The starting design was a 115-residue nanobody set against the strands and adjoining loops of an HTH domain-containing protein from Lachnospiraceae.

Target: MLGGITPKANKKERAKQLIYELAETNSVVKSEDIVNLAEEKGISKRTLENAKKELGIKGKRIGESWYWKLDEIVKP

Starting nanobody: QVQLVESGGGLVQAGGSLRLSCAASGFTSRIAAAAWYRQAPGKEREWVAAIVGAGGSTKYADSVKGRFTISRDNAKNTVYLQMNSLKPEDTAVYYCYVYRRRDYWGQGTQVTVSA

This is the structural model for those sequences.
Amino acid sequence: MLGGITPKANKKERAKQLIYELAETNSVVKSEDIVNLAEEKGISKRTLENAKKELGIKGKRIGESWYWKLDEIVKP
Amino acid sequence: QVQLVESGGGLVQAGGSLRLSCAASGFTSRIAAAAWYRQAPGKEREWVAAIVGAGGSTKYADSVKGRFTISRDNAKNTVYLQMNSLKPEDTAVYYCYVYRRRDYWGQGTQVTVSA
């Protein structure tokens, strides 16, 4: 456990890393797709929503679907 | 200044086809999402089709599935709507919508489908 990070201790950081990876190639991503991908990686919806809030990500409705706007987040 | 200009509308008989174009100018990077909406007289504007993200994921309203195809040309920042098997109920003003950091709307192009 190099760096002192454990799976429990870093749940939100894992969620933020997932979001950063998506933002590299997507300006918007469908909300349900992010939630499903996070669940596949063992990241709960609650943890994902906390990361969303910390990163200041806002939603946007396009057509009949909701999207996360990723084009304004800043990677460290 | 960002501008969206729709073209390709007109009068067509039922069963016919039209291709709408939406040229987006003034953007310095790829558009993130695009969509077509339409508004018939006396009705609220309704969503028709969307193309979203780098992979170009598409989605359609049930009333147009199988008949309409949305596409885009990223090099030209142009969005298209291929409309086949047109019906009189497709008669409306069609509006191009683009998202890149904020919302942009075109002025609309009239599509009239005669019986």

Numbering runs sequentially along each chain, not by an antibody scheme. All structures and binding effects here are computed estimates that experiments would have to confirm.

In the binder's CDR3, Tyr99 rested on target Val28, Lys60 and Lys69, Asp103 formed a salt bridge with target Lys60, and Arg101 lay against target Asp71, hydrogen-bonding to it through the backbone. In CDR2, Val52 packed against target Tyr67, while Lys59 sat near the like charge of target Lys30. From the framework, Tyr37 hydrogen-bonded to the backbone of target Gly63, and Trp47 covered target Gly63 and Glu64.

Trial 1, Tyr99Phe + Asp103Asn, was predicted to be strongly deleterious. No reliable binding pose emerged. The changes removed a hydroxyl from the ring lying on target Val28, Lys60 and Lys69, and the charge that paired with Lys60. Either loss could have been responsible.

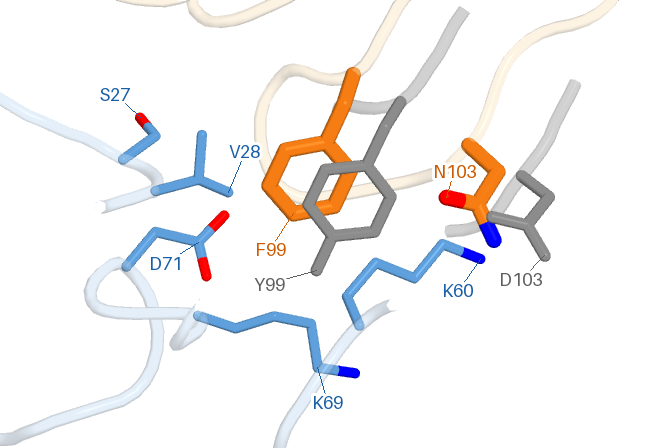
Tyr99Phe + Asp103Asn near target Val28, Lys60 and Lys69, with old side chains gray, new ones orange and target residues blue. Each close-up shows one of several predicted models, with close polar atoms joined by dashes; the text counts only contacts that most of the models share.

In trial 2, Arg100Tyr left predicted binding essentially unchanged. The arginine had only grazed target Asp71, and the tyrosine found no lasting partner, so little was apparently at stake. The starting design stayed in place.

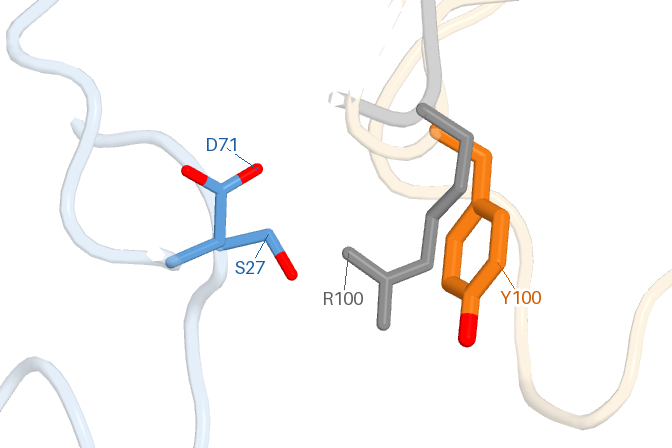
Arg100Tyr near target Ser27 and Asp71.

Trial 3 combined Arg100Tyr + Arg101Gly and was predicted to be neutral. Tyr100 again made no consistent contact, and Gly101 only brushed target Asp71, where arginine had packed and made a backbone hydrogen bond. Neither positive charge seemed essential, despite the acidic neighbor.

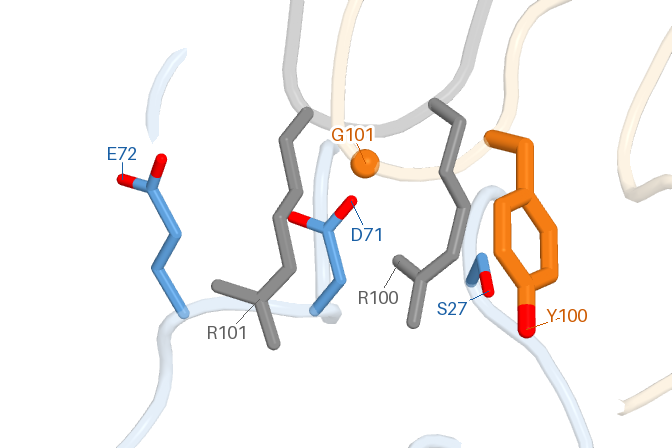
Arg100Tyr + Arg101Gly near target Ser27, Asp71 and Glu72.

With Tyr99Arg + Arg101Ala in trial 4, predicted affinity was far lower. The nanobody had no convincing placement. Since Arg101 had just proved replaceable, suspicion fell on position 99, where a positive charge displaced an aromatic ring beside target Lys60 and Lys69, though that change was not tested alone.

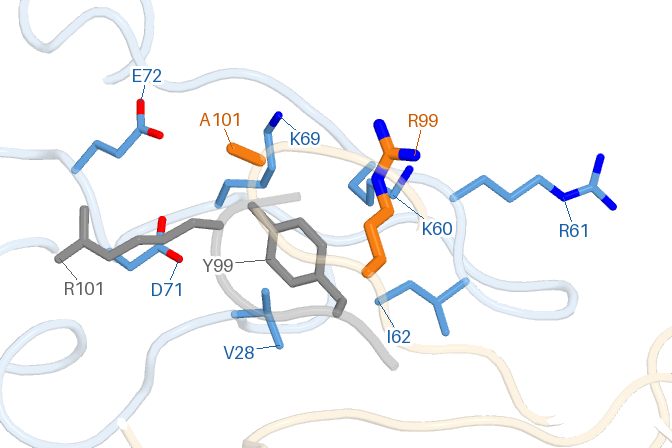
Tyr99Arg + Arg101Ala overlaid on the earlier pose, near target Val28, Lys60, Lys69 and Asp71.

Trial 5, Val52Phe + Asp103Gln, greatly reduced predicted binding. The complex could not be modelled with confidence. Phenylalanine may have crowded target Tyr67, where valine had fitted, and neutral glutamine could not preserve the salt bridge to target Lys60.

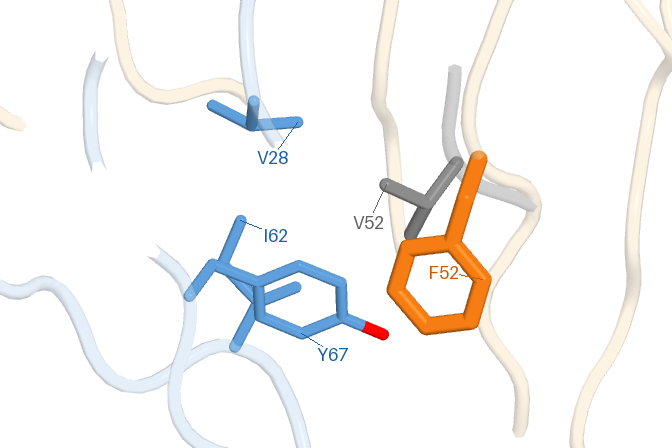
Val52Phe overlaid on the earlier pose, near target Val28, Ile62 and Tyr67.

In trial 6, Val52Ala was predicted to be beneficial. Alanine still packed against target Tyr67, and binder Ser57 gained hydrogen bonds to target Lys30 and Asp33. The smaller side chain probably let CDR2 settle closer. This variant became the best design so far.

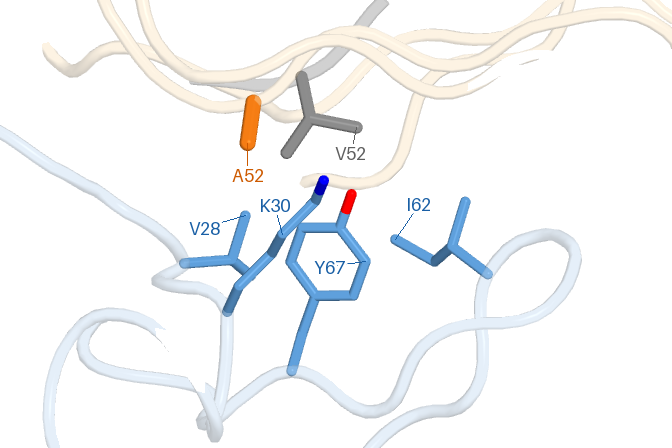
Val52Ala near target Val28, Lys30, Ile62 and Tyr67.

Trial 7 introduced Lys59Arg, and the variant was predicted to bind more weakly. Lysine had skimmed target Lys30, Glu64 and Ser65; arginine skimmed target Glu32 and Ser65. Binder Ala52 also lost its packing on target Tyr67, suggesting that the larger charged group disturbed CDR2. Lys59 was retained.

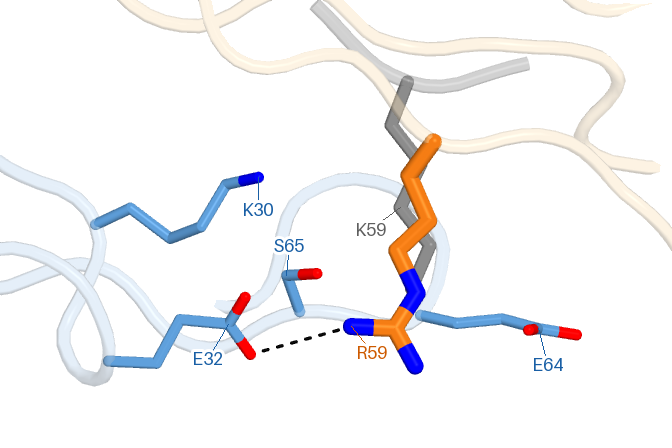
Lys59Arg near target Lys30, Glu32, Glu64 and Ser65.

Arg30Gly + Tyr97Arg, in trial 8, was predicted to be very harmful. No dependable pose remained. Binder Arg30 in CDR1 had lacked a stable contact, whereas Tyr97 had packed on target Ile62. Placing a charge against that hydrophobic side chain was the likelier cause, although glycine might also have loosened CDR1.

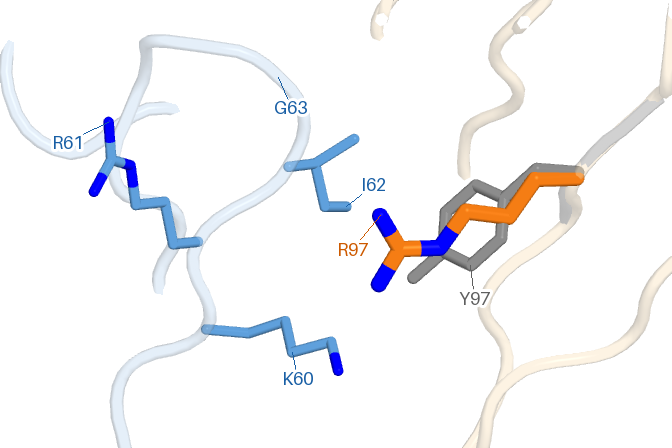
Tyr97Arg overlaid on the earlier pose, near target Lys60, Arg61 and Ile62.

Trial 9, Arg100Leu, was predicted to be harmless but no help. A glancing contact with target Asp71 gave way to one with target Ser27. Binder Ala54 gained a backbone hydrogen bond to target Asn26, without evident benefit, and the change was dropped.

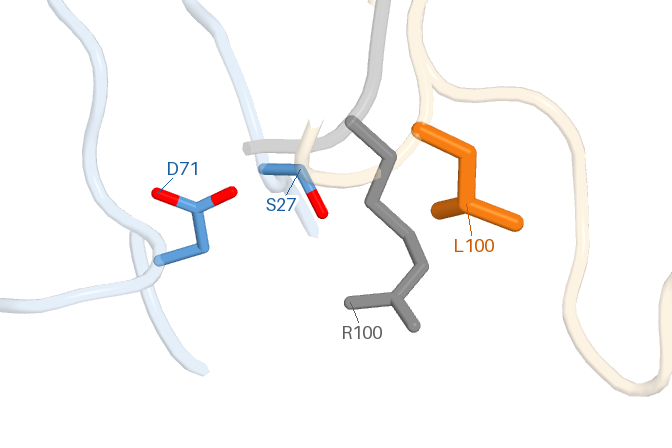
Arg100Leu near target Ser27 and Asp71.

For Ala32Tyr + Ala50Met in trial 10, predicted affinity was about the same. Binder position 32 stayed at the fringe of target Ser27, while Met50 packed against target Ile62 and Tyr67, which alanine had hardly reached. Binder Ile31 gained packing on target Asn26 and Ser27, and binder Ala33 a backbone hydrogen bond to Ser27. However, the Ala52 packing and Ser57 hydrogen bonds disappeared, perhaps cancelling the gains. Neither change was kept.

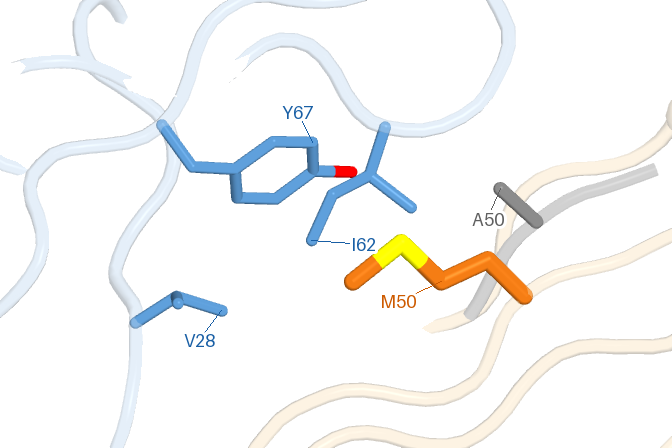
Ala50Met near target Val28, Ile62 and Tyr67.

In trial 11, Thr58Tyr + Tyr97Ile sharply reduced predicted binding. The variant had no credible pose. Binder Thr58 had scarcely met target Lys30, but Tyr97 had covered target Ile62. Isoleucine is hydrophobic too, so the ring's shape may have mattered, though added bulk at position 58 could also explain the result.

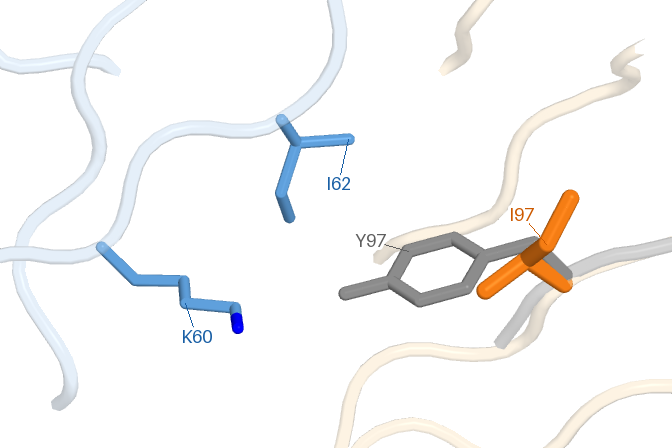
Tyr97Ile overlaid on the earlier pose, near target Lys60 and Ile62.

Trial 12, Ile31Ser + Arg101Gly, improved predicted binding. Where isoleucine had made no persistent contact, Ser31 packed on target Asn26 and formed a backbone-to-backbone hydrogen bond with target Ser27. Gly101 traded arginine's packing on target Asp71 for a backbone hydrogen bond, while binder Ala52 lost its packing on target Tyr67. Small residues plausibly let the main chains approach, but neither change was isolated. Both were carried forward in the best design so far.

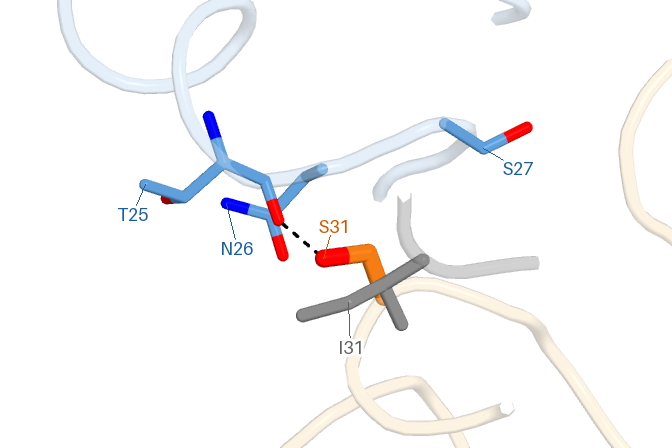
Ile31Ser near target Thr25, Asn26 and Ser27.

With Ala32Tyr + Arg100Tyr in trial 13, the nanobody was predicted to bind more tightly. Binder position 32 had no regular contact before or after, and Tyr100 packed on target Ser27 as arginine had. The gains lay elsewhere: binder Arg30 packed on target Ser27 and hydrogen-bonded to the backbone of target Asp71, and binder Ala52 packed on target Lys30. The tyrosines may have helped position the loops. Each had appeared in neutral trials, so the benefit seemed to depend on context. This became the best design so far.

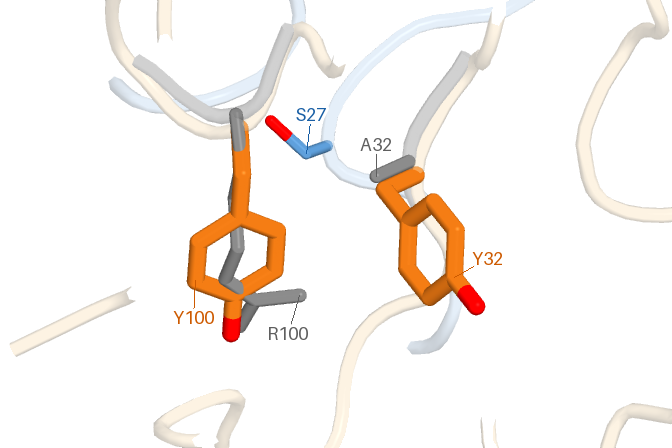
Ala32Tyr + Arg100Tyr near target Ser27.

In trial 14, Arg30Trp lowered predicted affinity. Tryptophan preserved the packing on target Thr25, Asn26 and Ser27 and the hydrogen bond to the backbone of target Ala23, but merely packed on target Asp71 instead of bonding to its backbone. Binder Ser31 gained a backbone hydrogen bond to Ser27, yet Tyr99 lost its bond to Asp71, and Tyr100 and Gly101 lost their hold on Ser27. The rigid ring probably displaced CDR3, and Arg30 was kept.

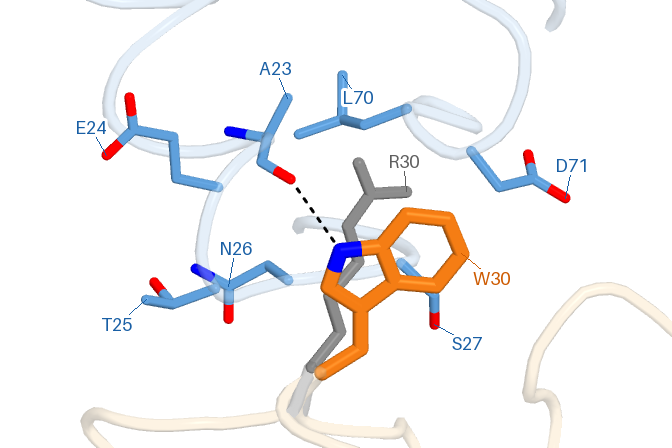
Arg30Trp near target Ala23, Thr25, Asn26, Ser27 and Asp71.

Trial 15, Lys59Arg + Tyr99Ile, was predicted to be strongly deleterious. Binder Arg59 formed a salt bridge with target Glu32 but approached the positive target Lys30. Ile99 packed on target Val28, Lys60 and Ile62, giving up tyrosine's contact with target Lys69 and hydrogen bond to target Asp71. CDR1 contacts rearranged, including a new salt bridge from binder Arg30 to Asp71, and binder Ser57 lost its bond to target Asp33. Lys59Arg alone had been less damaging in an earlier design, suggesting that losing Tyr99 added to the harm.

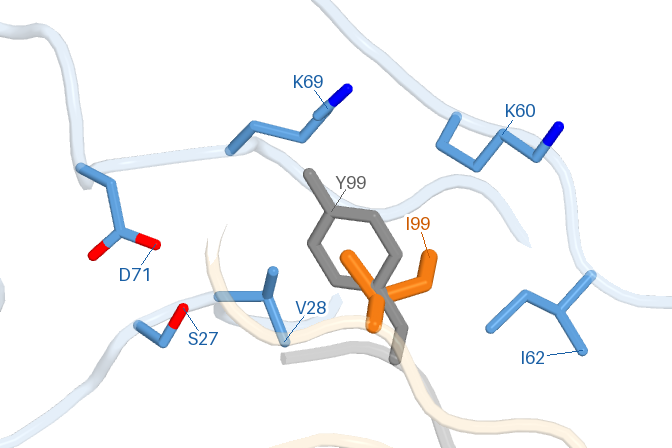
Tyr99Ile near target Val28, Lys60, Ile62, Lys69 and Asp71.

Tyr100Trp + Gly101Ile reduced predicted binding in trial 16. Trp100 hardly reached target Ser27, and Ile101 only brushed target Asp71, where glycine's backbone had bonded to both. Binder Tyr99 also lost its hydrogen bond to Asp71. New contacts from binder Ser31, Tyr37 and Tyr99 did not compensate, and the added bulk may have held CDR3 away.

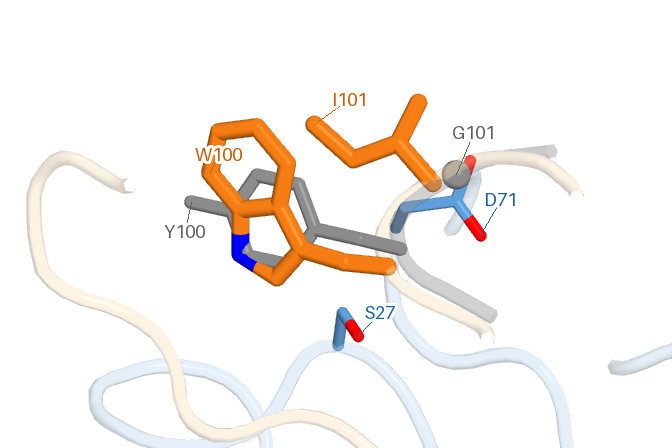
Tyr100Trp + Gly101Ile near target Ser27 and Asp71.

The best design overall came from trial 13 and carried Ile31Ser + Ala32Tyr + Val52Ala + Arg100Tyr + Arg101Gly. Its predicted binding was greatly improved over the start, with a confidently modelled interface.

Final nanobody: QVQLVESGGGLVQAGGSLRLSCAASGFTSRSYAAAWYRQAPGKEREWVAAIAGAGGSTKYADSVKGRFTISRDNAKNTVYLQMNSLKPEDTAVYYCYVYYGRDYWGQGTQVTVSA

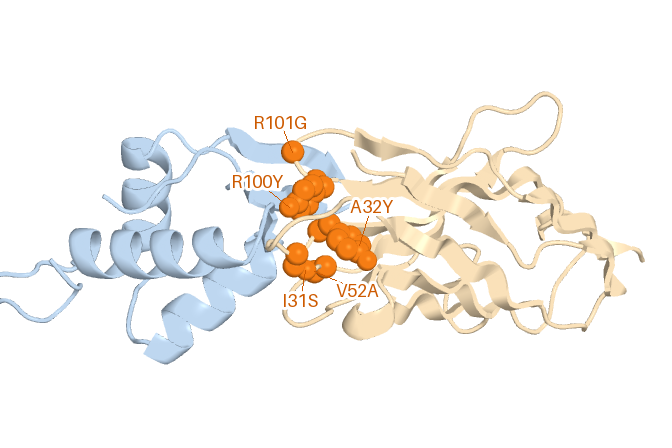
The final complex, with the target pale blue, the binder pale orange and side chains that differ from the start as orange spheres.

For this target, the predictions favor aromatic cover over the strands, with binder Tyr99 on target Val28, Lys60 and Lys69, Tyr97 on target Ile62, and Trp47 on target Gly63 and Glu64. They also favor acidic Asp103 opposite target Lys60. Every variant replacing Tyr97, Tyr99 or Asp103 fared far worse, though always alongside another change.

Around target Ala23 to Ser27 and Asp71, they favor hydrogen bonding, supplied by a long, flexible Arg30 and the backbones of small Ser31 and Gly101. In CDR2, a small Ala52 suits the surface, with Ser57 reaching target Asp33. Tyrosines at binder positions 32 and 100 are favored as a pair in this setting. The predictions argue against tryptophan at binder position 30, arginine at 59 and, less certainly, a bulky residue at 52 or added bulk at 100 and 101 together.